# A minibinder for a response regulator receiver protein from Acaryochloris

How does a small helical protein cover exposed hydrocarbon while accommodating the polar groups around it? That was the problem posed by this site on a response regulator receiver protein from Acaryochloris, where leucine, isoleucine and methionine lay among charged residues and loops.

The target sequence was: MANILIFEDDLILAESWHKTLSAQGHQVEHTTNVDTAMSKIYEGYLDIAFIDIFIQKNNQESLRGGILLISKINMLSLGYKPWLIAISGRSHDPSCSVLEIAKTVGADEYLKKPIDLEELIAAVERVTSAQVKEQ

The starting binder, 66 residues long, was: DEEEEILIVLIIIAKIVELLLKNDVKSKEDFKKKVRIIMKDSKLSDEVQKEIMKHVDELYDVYAQQ

A model of the two together, with the target as the first chain:
């Protein structure tokens, strides 16, 4: 059982992931708002955050999306830090530089869309297995 | 093009984070000066640069609060 945050603007996708991970017995929360996400992180019990770095147009987060959220989390001096999994749907990019950029900004892992549900479940299981490890 | 500009923004954010992680900034003013240099050769619009500088200000405050 893990406490999971999903930062994703594709509501159909986010609902699918929420249902799938909840069926596995996890506590799942979803938001598209950076301030809400930061509030959840400050609460101190998140294990995993799936953060879509894709930048939305015409919303308050259109130019700064998930990559700015990751950068803010990376600068925090909390007594804990959730495992940060960056998500990208930029399949047309001739280079995978978005992956390397996300890791430099502070992501622990990167997943490229489309992500099947088995891959999603496996990512959570991998992280929760590592939770037993001491700092 | 918005897609190209978004990629440039991502690259600049990564450079900004690296600058803070190396602890090579002495003040908020010093940080902002270094970020402006990083953006000097970019093809970013003035509006996007102003938005980045706003984020830079907020990010430094988080960084400084250790």
């Amino acid at each position: 059982m893990a406490n999971i945050l999903i930062f994703e603007d594709d509501l159909i996708l986010a609902e699918s992931w929420h249902k799938t991970l909840s069926a596995q017995g996890h506590q799942v929360e979803h938001t598209t708002n950076v301030d809400t996400a930061m509030s959840k992180i400050y609460e101190g019990y998140l294990d995993i955050a799936f953060i879509d770095i894709f930048i939305q147009k015409n919303n308050q987060e259109s130019l700064r999306g998930g990559i700015l959220l990751i950068s803010k989390i990376n600068m925090l001096s909390l007594g804990y830090k959730p495992w940060l999994i960056a998500i990208s749907g930029r399949s047309h990019d001739p280079s995978c530089s978005v992956l390397e950029i996300a890791k430099t900004v502070g992501a622990d892992e990167y997943l490229k869309k489309p992500i099947d549900l088995e891959e999603l479940i496996a990512a959570v299981e991998r992280v929760t297995s590592a939770q037993v490890k001491e700092q | 093009d918005e897609e190209e500009e978004i990629l440039i923004v991502l690259i600049i954010i990564a450079k900004i984070v690296e600058l803070l992680l190396k602890n090579d900034v002495k003040s908020k003013e010093d940080f902002k000066k270094k970020v402006r240099i990083i953006m000097k050769d970019s093809k970013l619009s003035d509006e996007v640069q102003k938005e980045i500088m706003k984020h830079v200000d907020e990010l430094y405050d988080v960084y400084a609060q250790q």

The structures and outcomes all came from computation, and none was measured in the laboratory. Each step made several substitutions in the parent, the best binder up to that point.

## The helical face and its edges

At the start, the binder's first helix lay against target Ile67, Ile101 and Val105, its third against Leu68 and Lys72, and both reached Met75.

Step 1 made Glu2→Tyr, Glu18→Lys, His55→Phe and Tyr63→Lys, and the modelled complex seemed far more tightly bound. Binder His55 had touched target Leu68 and Lys72 and hydrogen-bonded to Ser71. The phenylalanine gave up that bond and packed against Ile67, Leu68 and Ser71, plausibly a better match for so greasy a patch. Binder Tyr2 hydrogen-bonded to target Glu61, while both new lysines kept their predecessors' contacts. Credit belonged to the whole set, which became the parent.

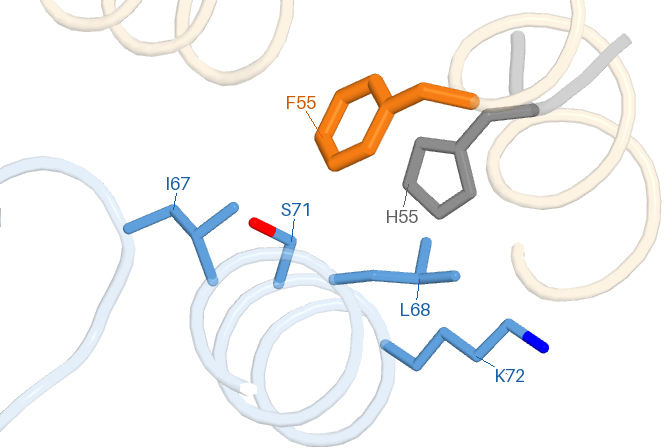
His55→Phe beside target Ile67, Leu68, Ser71 and Lys72, with the old side chain gray, the new one orange and target residues blue. Only one of the repeated predictions is pictured each time, with dashes for its possible hydrogen bonds; only those that persist from model to model count as bonds in the text.

For step 2, with Leu7→Ser, Lys54→Arg, Glu58→Phe and Gln66→Met, the calculation suggested much poorer binding. No reliable pose emerged, so we could reason only from the old contacts. Phenylalanine could not replace binder Glu58's salt bridges to target Arg64 and Lys72, nor methionine Gln66's hydrogen bond to the target's Ser77 backbone.

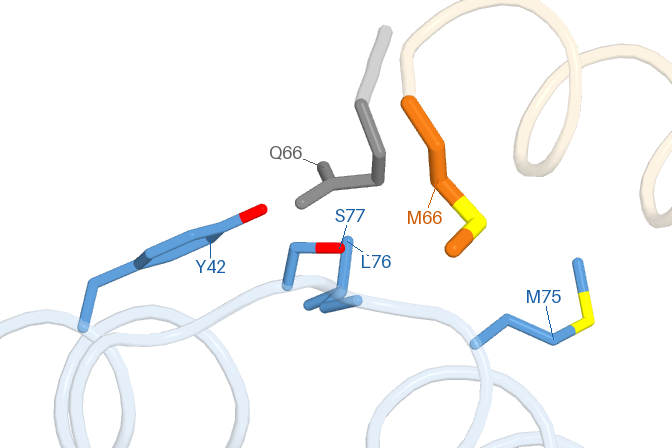
Gln66→Met near target Tyr42, Met75, Leu76 and Ser77.

Carrying Ala14→Tyr, Glu51→Tyr, Phe55→Trp and Gln66→Leu, the step 3 binder formed a far weaker predicted interaction than its parent. Its placement was uncertain. Binder Ala14 had already sat against target Thr104, and Phe55 against Ile67 and Leu68, so larger rings may have lacked room.

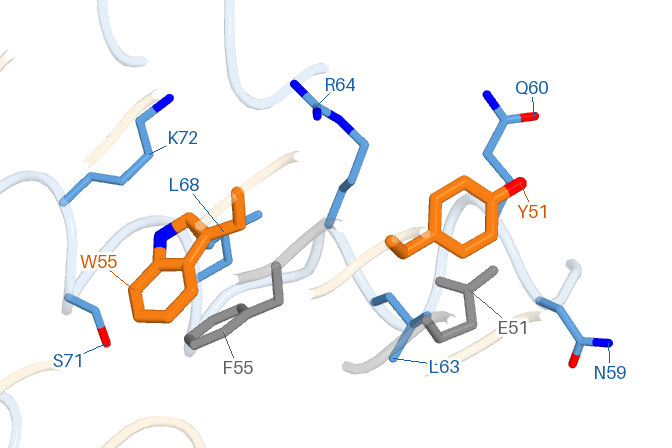
Phe55→Trp and Glu51→Tyr near target Leu63, Arg64, Leu68 and Ser71.

Checked in silico, step 4's Tyr2→Glu, Leu20→Val, Leu21→Val and Glu51→Asp looked like a large downgrade. Without a trustworthy structure, we could only suspect that the valines fell short of target Met75, which both leucines had touched, and that binder Glu2 was a poor neighbor for the target's acidic Glu61.

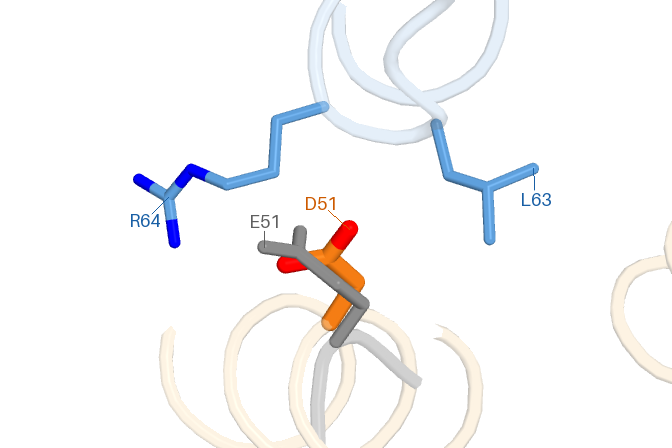
Glu51→Asp beside target Leu63 and Arg64.

Introducing Leu7→Tyr, Lys54→Met, Leu59→Gln and Lys63→Asn in step 5 sharply lowered predicted affinity. The model found no convincing arrangement. Binder Leu59 had nestled against target Ser71, Lys72 and Met75, where a polar amide may have been costly to bury.

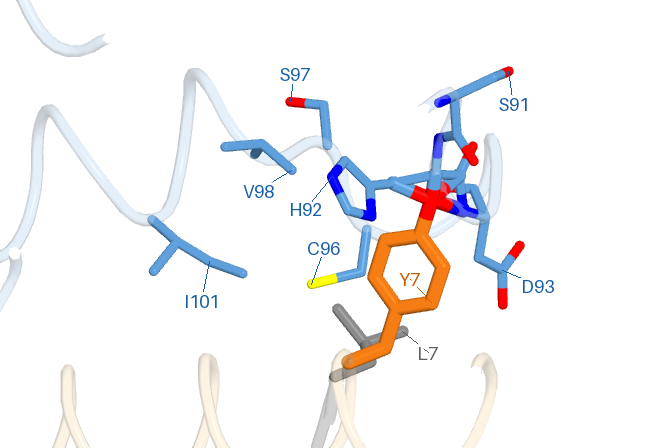
Leu7→Tyr near target His92, Ser97, Val98 and Ile101.

## The target's Leu63 loop and Met75 rim

When step 6 made Glu4→Arg, Ile6→Met, Val9→Ala and Glu51→Gln, binding was predicted to be better. Binder residue 6 moved its contact from target Phe54 to Leu63, which Ala9 still touched and Ile13 now joined. Binder Glu51 had only grazed target Arg64, whereas the glutamine packed on Leu63 and hydrogen-bonded to its backbone. Binder Tyr2 also gained a bond to the target's Glu61 backbone, while Arg4 made no lasting contact. A closer grip on this loop probably explained the gain, and this design became the parent.

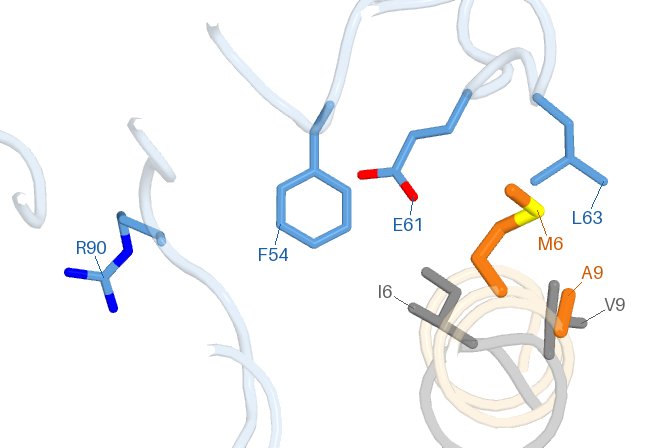
Ile6→Met and Val9→Ala near target Phe54, Glu61 and Leu63.

With Lys15→Arg, Leu21→Lys, Asp41→Gly and Lys54→Asn in step 7, the computed complex seemed more tightly bound. Of these positions, only 21 engaged the target. The leucine had packed on target Met75; lysine kept that contact, touched Asn74 and hydrogen-bonded to its backbone. A hydrocarbon stem with a polar tip may have suited this rim, though the other substitutions could have acted indirectly. Binder Glu58 also settled against target Leu68 and Lys72, at the price of nearing the like-charged Asp35. All four substitutions were carried forward.

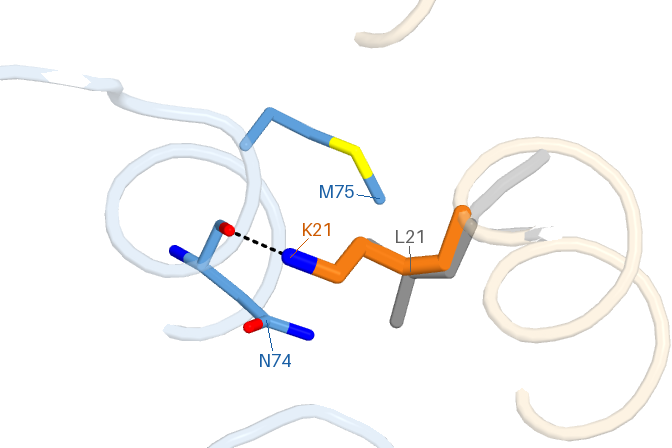
Leu21→Lys beside target Asn74 and Met75.

The calculation for step 8, with Met6→Gln, Val17→Ser, Lys21→Gln and Glu58→Tyr, pointed to much poorer binding. No dependable pose remained. Polar groups had replaced the binder's nonpolar contacts with target Phe54, Leu63 and Val105, and tyrosine lacked the charge for Glu58's salt bridges. Either loss could have mattered.

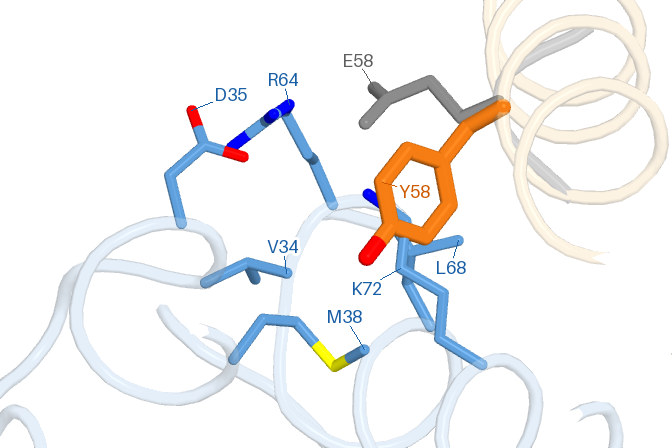
Glu58→Tyr, laid onto the earlier design's pose, near target Asp35, Arg64, Leu68 and Lys72.

Carrying Tyr2→Arg, Val48→Ile, Val56→Ala and Leu59→Val, the step 9 binder roughly matched its parent in predicted strength. Binder Arg2 kept target Gln60 but lost Glu61, and the shorter Val59 reached only Ser71, releasing Lys72 and Met75. Binder Val62 picked up Met75, perhaps compensating. The parent stayed unchanged.

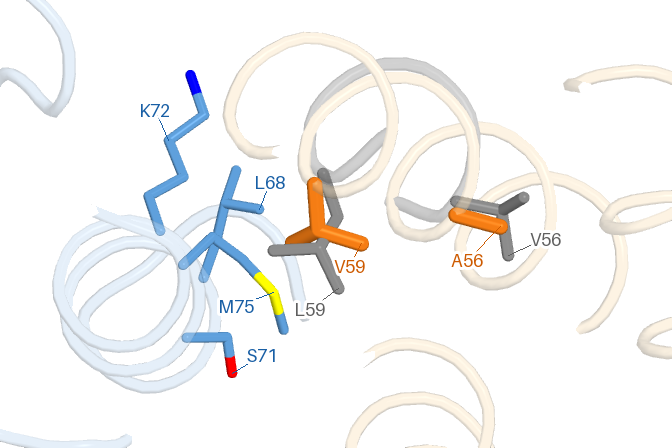
Leu59→Val and Val56→Ala near target Leu68, Ser71, Lys72 and Met75.

## The hydrophobic center and its neighbors

Step 10 combined Leu10→Arg, Lys18→Ser, Gln51→Ala and Val62→Glu, which looked like a major downgrade in silico. The binder could not be placed with confidence. Its Leu10 had sat among target Phe54, Ile67 and Ile101, an unlikely home for a charge, and alanine could not supply Gln51's hydrogen bond.

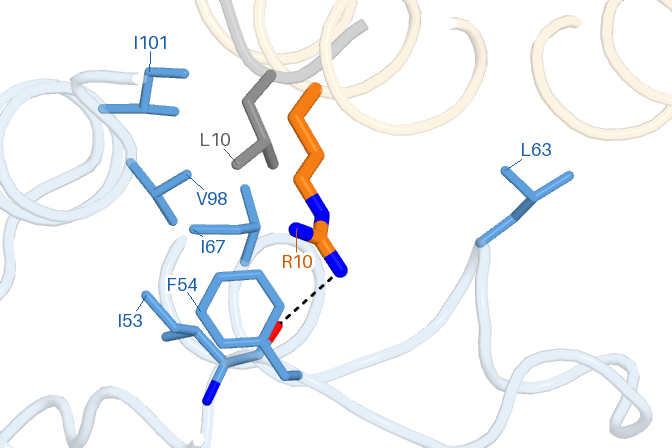
Leu10→Arg among target Phe54, Leu63, Ile67 and Ile101.

Introducing Glu3→Asp, Ile11→Leu, Leu59→Val and Gln66→Val in step 11 greatly reduced modelled affinity. Binder Leu11 packed better on target Ile101, but Asp3 traded a contact with His92 for proximity to the negative Glu61, and Val66 lost the bond to Ser77. Binder Tyr2 also lost its loop packing. Val59 behaved as it had in step 9, so these other losses were likelier causes.

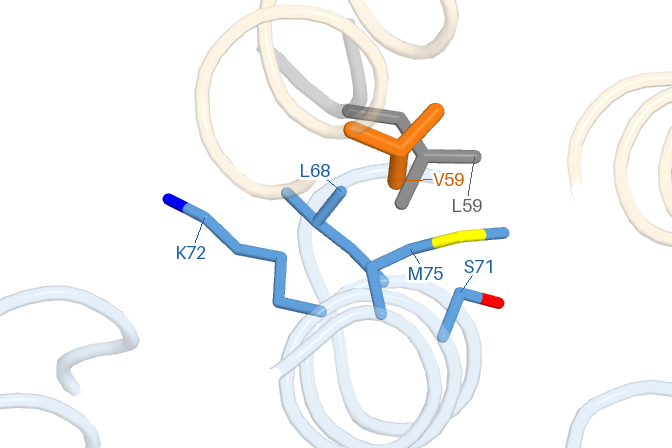
Leu59→Val near target Ser71, Lys72 and Met75.

With Met6→Val, Lys21→Leu, Phe55→Tyr and Lys63→Glu in place for step 12, binding was expected to be far poorer. Binder Tyr55 hydrogen-bonded to the target's Leu63 backbone but left Ile67 and Ser71, while Gln51 lost its own bond to that backbone. Binder Val6 no longer reached target Phe54 or Leu63, and residues 21 and 63 both let go of Met75. The new bond apparently could not repay so much lost packing.

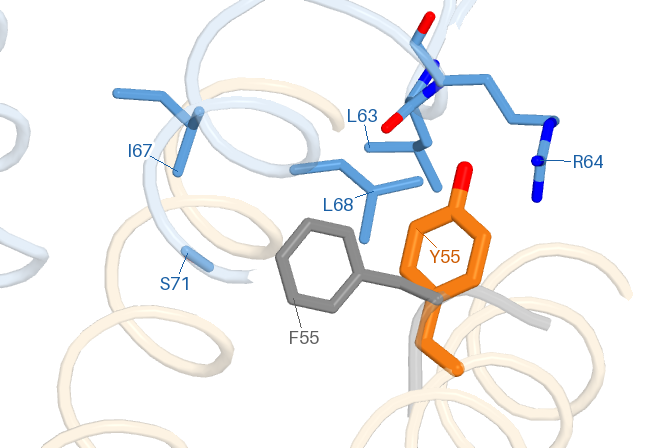
Phe55→Tyr near target Leu63, Ile67, Leu68 and Ser71.

After Tyr2→Arg, Lys21→Ser, Gln51→Glu and Phe55→His in step 13, the modelled complex seemed much more loosely bound. Binder Glu51 preserved the glutamine's contacts, and His55 still touched target Ile67 and Leu68, though not Ser71. Binder Arg2 came away from the target, and Ser21 barely brushed Asn74 and Met75. Looser edges and a more polar center may have combined.

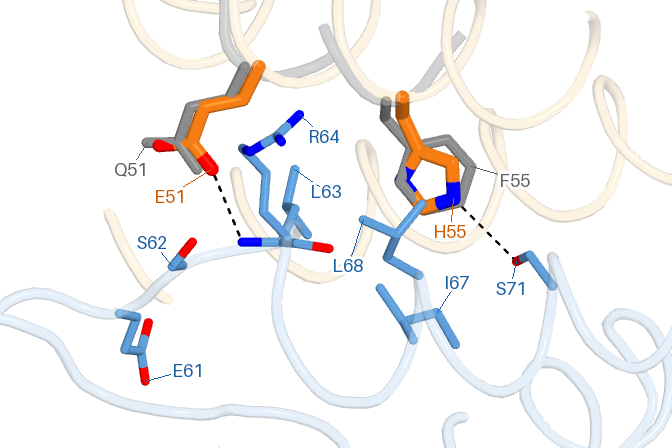
Phe55→His and Gln51→Glu near target Leu63, Arg64, Ile67 and Leu68.

Evaluating Leu10→Glu, Ile11→Met, Lys18→Met and Gln66→Met in step 14 suggested far poorer binding. The pose was unresolved. As in step 10, a charge had replaced the binder leucine facing target Phe54, Ile67 and Ile101, which hinted that neither sign suited this cluster.

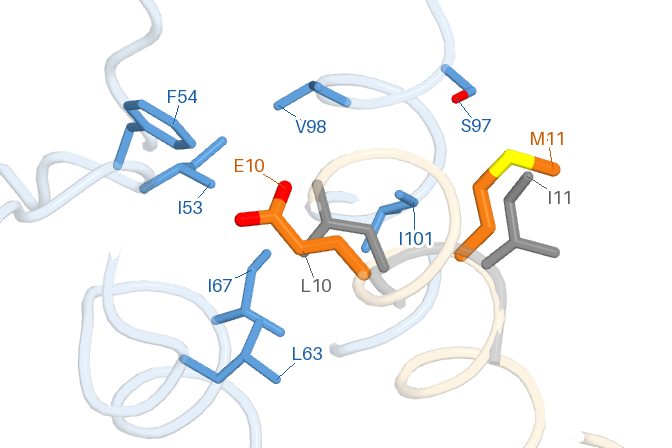
Leu10→Glu and Ile11→Met near target Phe54, Ile67 and Ile101.

## The surface around target Ser71, Met75 and Thr104

Carrying Tyr2→Leu, Lys21→Thr, Leu59→Arg and Lys63→Glu, the step 15 binder had a much weaker computed interaction than the parent. No credible complex formed. Three of the replaced binder residues had touched target Met75, and Arg59 would presumably have brought positive charge close to target Lys72.

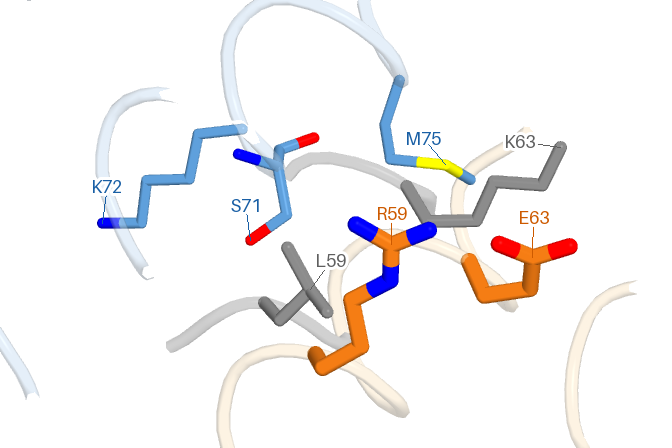
Leu59→Arg and Lys63→Glu near target Ser71, Lys72 and Met75.

In silico, step 16's Met6→Ser, Ala14→Tyr, Val17→Ile and Gln66→Val looked like a steep downgrade. The binding geometry was uncertain. Serine offered little to replace binder Met6's packing, and tyrosine may have crowded target Ile101 and Thr104, which the small Ala14 had already touched.

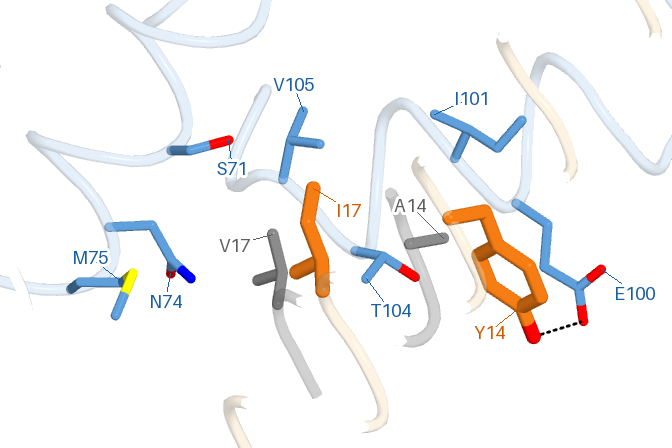
Ala14→Tyr and Val17→Ile near target Met75, Ile101, Thr104 and Val105.

Introducing Leu7→Met, Ala14→Tyr, Phe55→Lys and Gln66→Glu in step 17 cut predicted affinity severely. The model settled on no clear pose. Binder Lys55 would have set a charge against target Ile67 and Leu68, but Ala14→Tyr, present in two earlier losses, was also suspect.

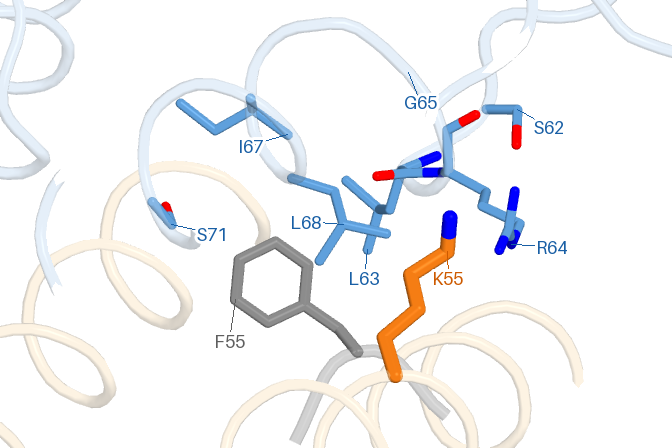
Phe55→Lys, laid onto the earlier design's pose, near target Arg64, Ile67, Leu68 and Ser71.

When step 18 made Leu7→Trp, Val17→Leu, Ile52→Met and Lys63→Tyr, binding was predicted to be much poorer. Binder Trp7 gained packing on target Ser97 and Val98, and Met52 on Leu63, while Leu17 exchanged Met75 for Ser71. Elsewhere, binder Phe55 lost target Ser71 and Leu59 lost Lys72. Extra bulk may have shifted the helices, but the contacts did not explain so large a drop.

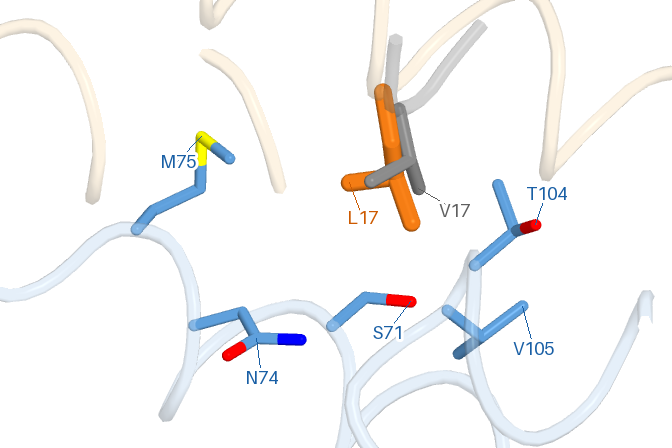
Val17→Leu near target Ser71, Met75 and Val105.

## What the target asked of a binder

The best design came from step 7 and combined the substitutions of steps 1, 6 and 7. Its interface was confidently modelled, and its predicted binding far surpassed that of the starting binder.

Its sequence was: DYEREMLIALIIIARIVKLLKKNDVKSKEDFKKKVRIIMKGSKLSDEVQKQIMNFVDELYDVKAQQ

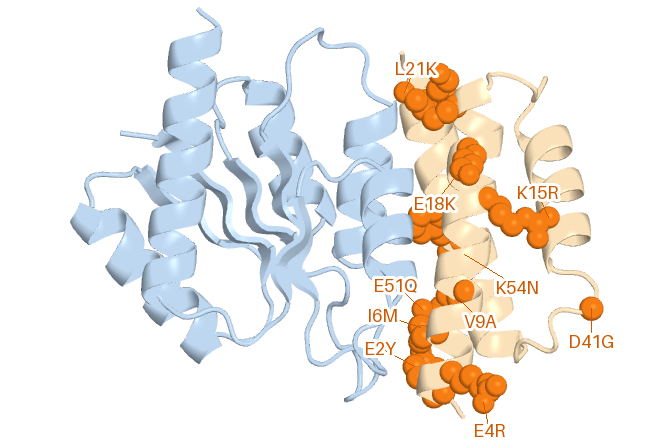
The final complex, with the target pale blue, the binder pale orange and side chains that differ from the start as orange spheres.

Because substitutions always came in groups, each single-position preference remained an inference. The predictions favored a closely fitted nonpolar center: binder Leu10 against target Phe54, Ile67 and Ile101, Phe55 against Ile67 and Leu68, a small Ala14 against Thr104, and Val17, Leu20 and Leu59 around Met75. Binder Met6, Ala9 and Ile13 covered the target's Leu63.

At the rim, they favored side chains that could both pack and make polar contacts. Binder Tyr2, Lys21, Gln51 and Gln66 bonded to the target backbone at Glu61, Asn74, Leu63 and Ser77, respectively, while an acidic Glu58 paired with target Arg64 and Lys72.

The models disfavored designs with charge at binder positions 10 or 55, a polar residue at 59, or a large ring at 14 or 58, as well as those that gave up rim hydrogen bonds in several places at once.